Shaping an antibody against a bacteriocin immunity protein

The surface this antibody Fv covers, on a bacteriocin immunity protein from Lewinellaceae, combines helices bearing hydrophobic and polar side chains with loops carrying acidic residues and prolines. The structures here are modeled, and every effect on binding is a prediction drawn from them, not a measurement.

Target: MSINEILQAQFLEVVENQLRMDDPAETRLTLERLEQAGYSRQDSKKMISACVAVAIADTLSSNEPFDEARYIKNLNRLPDLPE

Starting design: VH: QVQLVQSGAEVKKPGASVKVSCKASGFTLTDYRIHWVRQAPGQRLEWMGWIRPSSGKTIYDAKFQGRVTITRDTSASTAYMELSSLRSEDTAVYYCARSNNYILIFQVWGQGTLVTVSS VL: DIVMTQSPDSLAVSLGERATINCKSSQSYSPDDGESISVAWYQQKPGQPPKLLIYWNVFRYSGVPDRFSGSGSGTDFTLTISSLQAEDVAVYYCKQNSVSNTFGGGTKVEIK

H: and L: mark the antibody's heavy and light chains, and unprefixed residues belong to the target. Numbering runs sequentially along each chain.

1. What do H:Y102L and L:S38H do to affinity? They leave it about unchanged, by prediction. H:Tyr102 hydrogen-bonds to Glu68 and lies against Asp23 and Pro24, whereas leucine turns toward the hydrophobic Val14, Ala55 and Ile56. L:His38 keeps the serine's hydrogen bonding to Glu13. Gains and losses may cancel, and the starting design remains the current lead.

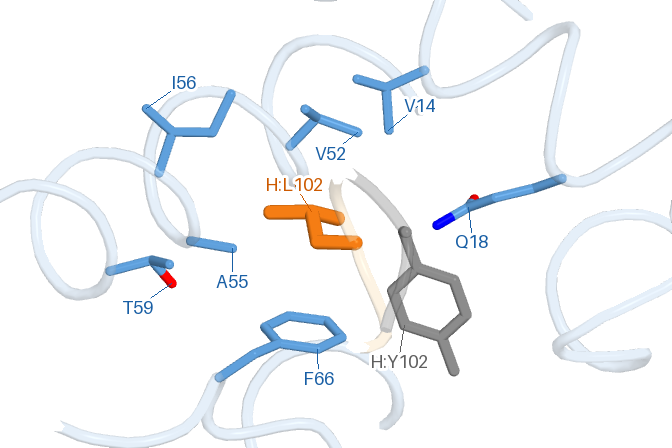
H:Y102L near Val14, Ile56 and Phe66, with the old side chain gray, the new one orange and target residues blue. Dashes in these pictures mark polar contacts in a single prediction; the description keeps to bonds found in a majority of the models.

2. Is the variant with H:R98Y, L:P31M and L:E35G a poorer binder than the current lead? No, it is predicted to be about equivalent. H:Tyr98 gives up the arginine's hydrogen bond to Asn63. Perhaps in compensation, L:Gly35 removes a negative charge beside Glu16, which L:Met31 now touches. None is kept.

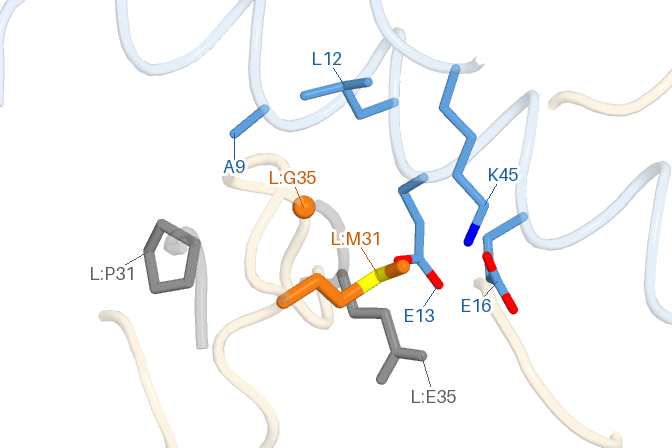
L:P31M and L:E35G near Glu13 and Glu16, with the old binder laid onto the new pose.

3. Are H:R52K and L:V99P an upgrade or a downgrade for binding? A predicted upgrade. Lysine preserves the salt bridges to Asp23 and Glu68, and proline, like valine, rests against Arg20 and Met21. Elsewhere, H:Asn100 gains contact with Pro65 and a hydrogen bond to the Phe66 backbone. Proline may steady its loop, though neither mutation is tested alone. Both carry forward.

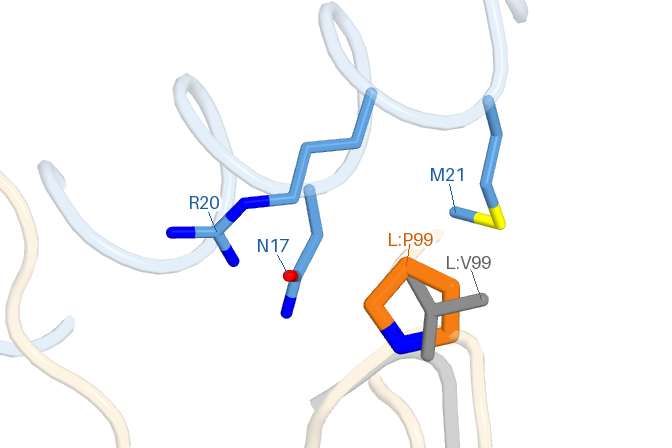
L:V99P beside Asn17, Arg20 and Met21.

4. Before H:Y102F goes on the order sheet, does it hurt binding? Yes, predicted binding suffers badly. Phenylalanine lacks the hydroxyl with which tyrosine can bond to Glu68, but leucine lacks it too and is tolerated in trial 1. The variant cannot be placed reliably on the target, so the cause is unclear. The current lead stands.

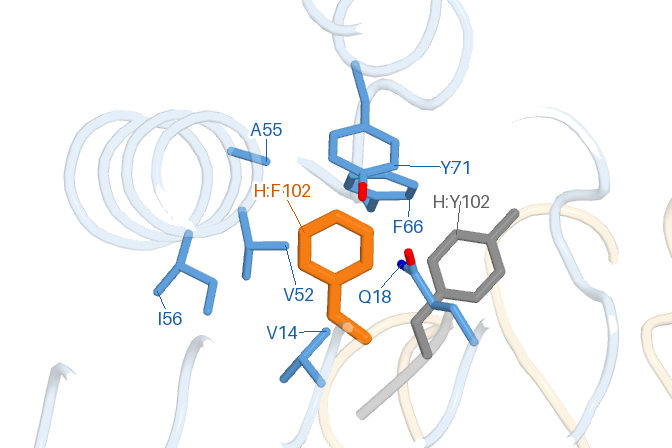
H:Y102F near Val14, Ile56 and Phe66.

5. What does H:Y102G do to affinity? It raises it, in the model. The tyrosine's contacts vanish, and the glycine backbone hydrogen-bonds to Asn17. H:Asn101 gains a bond to Gln18, while H:Arg33 takes over the Glu68 salt bridge from H:Lys52. Removing the side chain may let the loop settle more comfortably. The glycine stays.

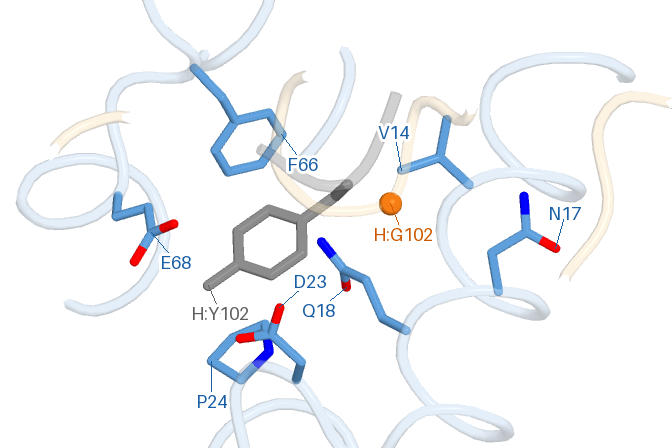
H:Y102G among Asn17, Gln18, Phe66 and Glu68.

6. Do H:L29F, H:Q107D and L:Y29F make a poorer binder? No, the prediction is a roughly equivalent one. Neither phenylalanine makes lasting target contact, and H:Asp107, like the glutamine, only grazes Leu60 and Asn63. These peripheral locations may explain the indifference, although L:Trp56 loses some hydrophobic contact. The mutations are dropped.

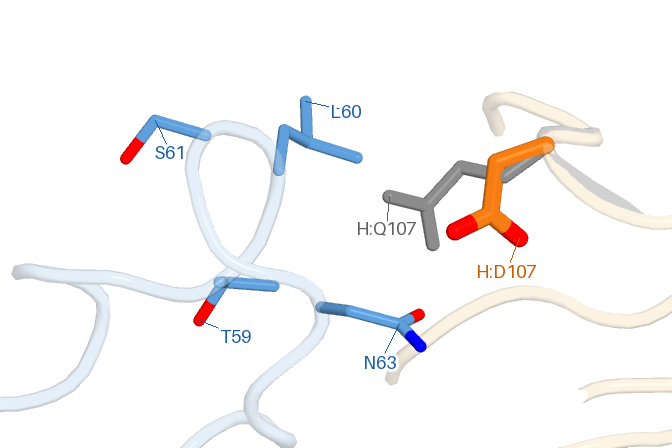
H:Q107D near Thr59, Leu60 and Asn63.

7. Is the variant with H:N101Q and L:S98R an upgrade or a downgrade? An upgrade in computed binding. The longer glutamine keeps a hydrogen bond to Glu68 and contact with Phe66, reaches Pro24, and bonds to Gln18 through its backbone. L:Arg98 meets Glu13, where serine only brushed Asn17, and L:Asp32 gains a salt bridge to Arg20. Both mutations join the current lead.

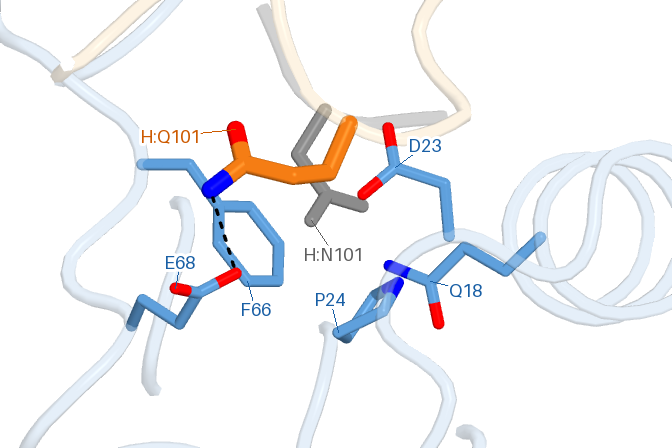
H:N101Q beside Gln18, Pro24, Phe66 and Glu68.

8. Would ordering H:L104F cost any binding? Yes, binding is expected to suffer. The ring touches Asn17 and Met21 just as leucine does, but the backbone of H:Gln101 loses its bond to Gln18. Extra bulk may nudge the loop out of position. Leucine is retained.

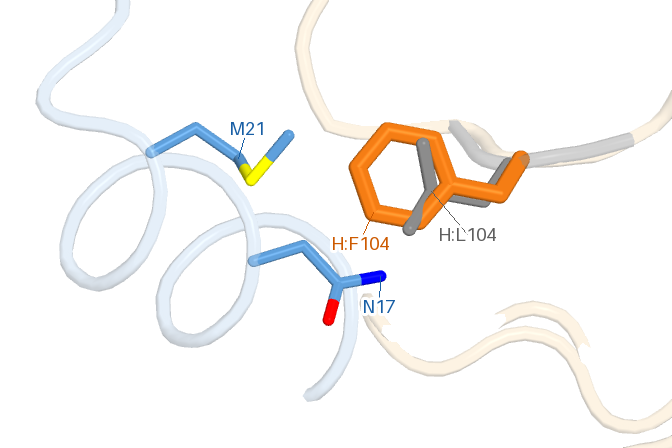
H:L104F next to Asn17 and Met21.

9. What do L:F59L and L:P99V do to affinity? They lower the predicted affinity. L:Phe59 rests on Leu7, which leucine hardly reaches, and L:Val99 keeps the proline's contact with Arg20 but loses Met21. H:Gln101 also slips from Gln18 and Pro24. Thinner hydrophobic packing is a plausible cause, and neither mutation is kept.

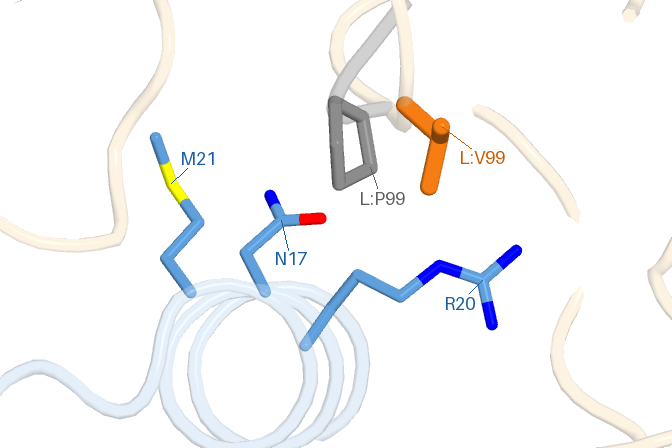
L:P99V beside Asn17, Arg20 and Met21.

10. Is the variant with H:Q101D and L:Y61L a poorer binder? Yes, a far poorer one in the model. Aspartate replaces a hydrogen bond to Glu68 with a nearby negative charge, and the salt bridge from L:Asp32 to Arg20 disappears. L:Tyr61 and its replacement only skim the target, so repulsion from Glu68 seems the likelier cause, though it is not isolated. Both are discarded.

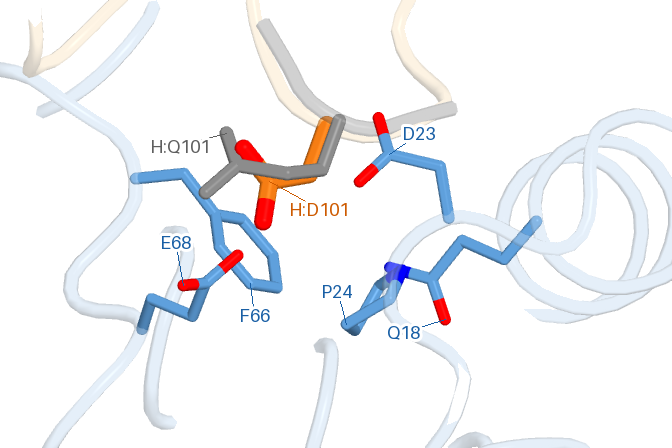
H:Q101D near Asp23, Phe66 and Glu68.

11. Are H:I103W and L:D32T an upgrade or a downgrade? A steep downgrade in predicted binding. Tryptophan meets Val14, Ile56 and Leu60 as isoleucine does, but may crowd the loop, since H:Gln101 loses Gln18 and Pro24. Threonine forfeits the salt bridge to Arg20. Either could be responsible, and the current lead holds.

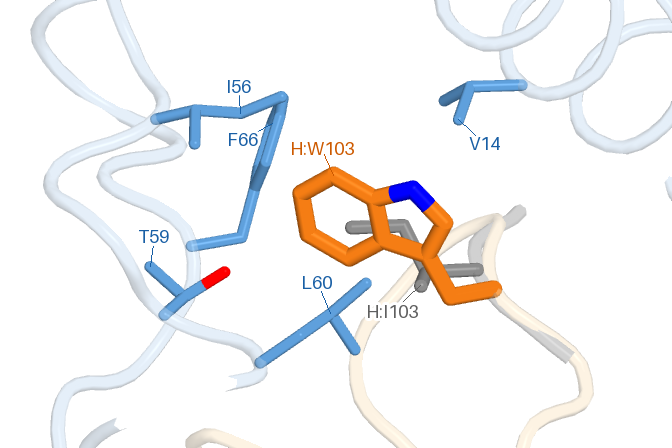
H:I103W against Val14, Ile56 and Leu60.

12. Before H:D31S, H:R33Y and L:N101F are ordered, do they hurt binding? No, they are predicted to help. H:Tyr33 trades the arginine's salt bridges to Asp23 and Glu68 for a hydrogen bond to Asp23 and packing against Met21. H:Lys52 regains Glu68, perhaps covering for the lost charge. H:Ser31 keeps the contact with Pro65, and L:Phe101 makes no lasting contact. All three carry forward.

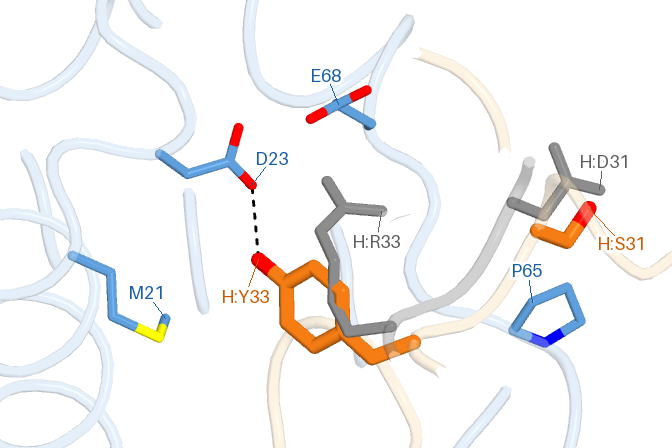
H:R33Y and H:D31S with Met21, Asp23, Pro65 and Glu68.

13. What do H:S55T, H:N100Y and H:I105T do to affinity? They raise the computed affinity. H:Asn100 offers a hydrogen bond to Thr59, whereas tyrosine spreads across Thr59, Asn63 and Pro65. H:Gln101 also recovers its bond to Glu68. Neither threonine holds the target, which suggests the ring matters most, though indirect effects are possible. All three are kept.

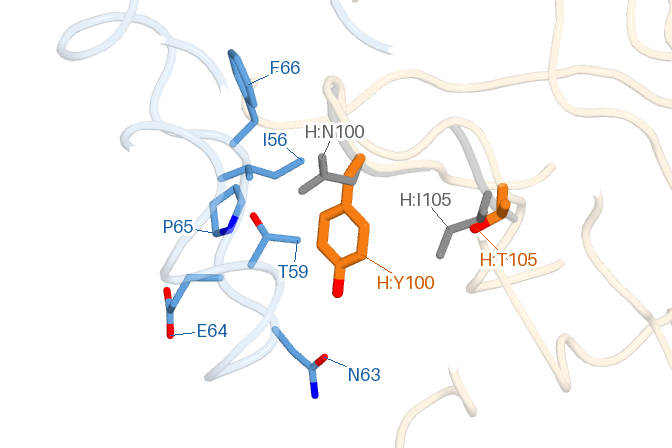
H:N100Y and H:I105T with Thr59, Asn63 and Pro65.

14. Do H:K52R, L:D33L and L:F59R make a poorer binder than the current lead? Yes, a poorer one is predicted. H:Arg52 keeps the lysine's salt bridges, and L:Leu33, like the aspartate, has no settled contact. L:Arg59 loses the ring's packing against Ile6 and Leu7, and L:Trp56 also leaves Leu7. A charge probably suits this greasy patch poorly. None is adopted.

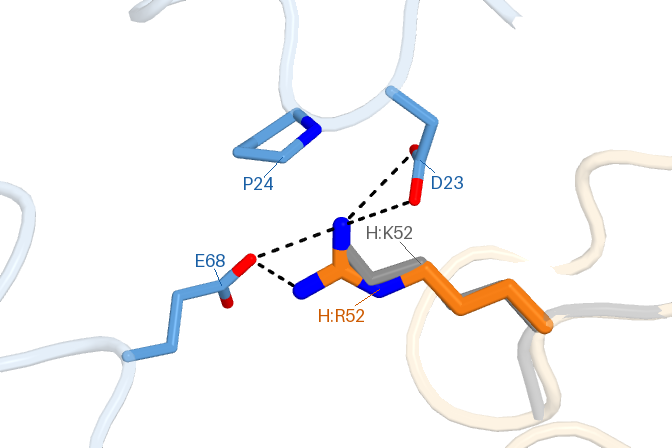
H:K52R near Asp23, Pro24 and Glu68.

15. Are H:Q101G, L:F59L and L:R98S an upgrade or a downgrade? A large predicted downgrade. Glycine loses the hydrogen bond to Glu68, leucine withdraws from Ile6 and Leu7, and serine scarcely reaches Arg20. Every side chain shrinks, and the lost contacts may add up. The current lead is unchanged.

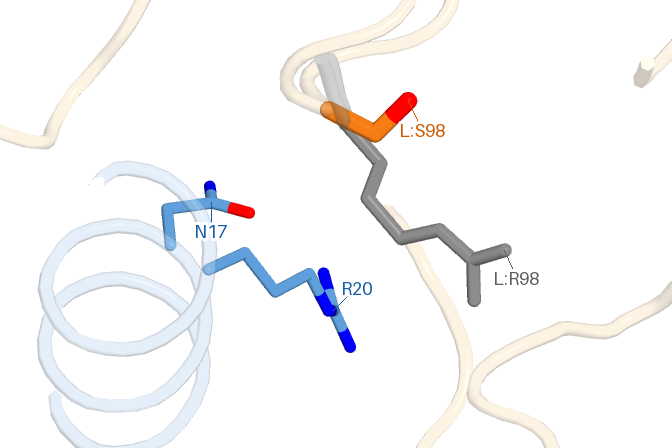
L:R98S near Asn17 and Arg20.

16. Would putting H:Q101N and L:R98S on the order sheet hurt binding? Yes, modeled binding suffers greatly. The shorter asparagine loses its hold on Phe66 and Glu68. Serine removes a positive charge near Arg20, but also the packing against it. This reverses trial 7 and supports the value of that pair without separating its members. Neither reversal is kept.

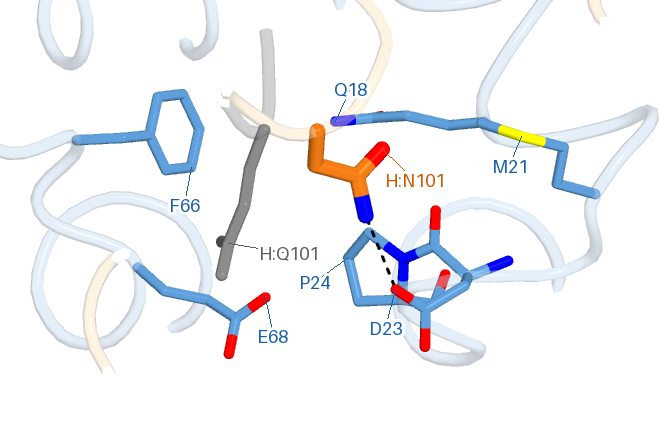
H:Q101N among Gln18, Pro24, Phe66 and Glu68.

The best design is the one from trial 13, which has a confidently modeled interface and is predicted to bind far better than the start.

Final design: VH: QVQLVQSGAEVKKPGASVKVSCKASGFTLTSYYIHWVRQAPGQRLEWMGWIKPSTGKTIYDAKFQGRVTITRDTSASTAYMELSSLRSEDTAVYYCARSYQGILTFQVWGQGTLVTVSS VL: DIVMTQSPDSLAVSLGERATINCKSSQSYSPDDGESISVAWYQQKPGQPPKLLIYWNVFRYSGVPDRFSGSGSGTDFTLTISSLQAEDVAVYYCKQNRPSFTFGGGTKVEIK

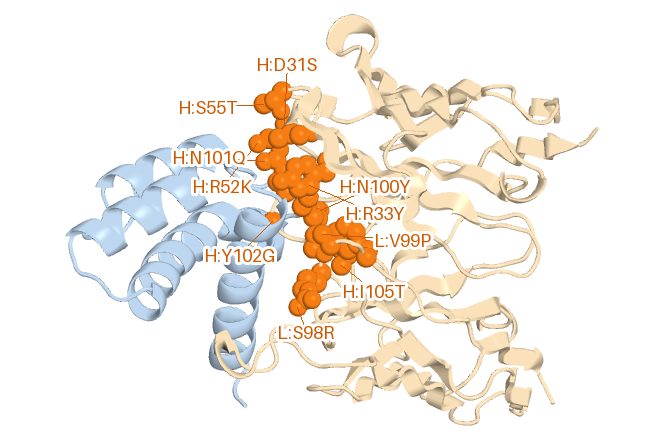
The final complex, with the target pale blue, the binder pale orange and side chains that differ from the start as orange spheres.

So what does this target want? Around the acidic Asp23 and Glu68, the predictions favor positive charge and hydrogen-bond donors, supplied by H:Lys52, H:Tyr33 and H:Gln101. They favor nonpolar packing around Met21, from H:Tyr33, H:Trp50, H:Leu104 and L:Pro99. Aromatic rings suit two other areas: H:Tyr100 lies across Thr59 and Pro65, while L:Trp56 and L:Phe59 cover the hydrophobic patch around Leu7. The central heavy-chain loop fares best with the tiny H:Gly102 followed by the aliphatic H:Ile103 and H:Leu104, and the long side chains of H:Gln101 and L:Arg98 are favored as a pair.

The predictions argue directly against phenylalanine at H:102 or H:104. With less certainty, because these mutations come in combinations, they also discourage tryptophan at H:103, an acidic or shorter side chain at H:101, and giving up L:Asp32, L:Phe59 or L:Pro99.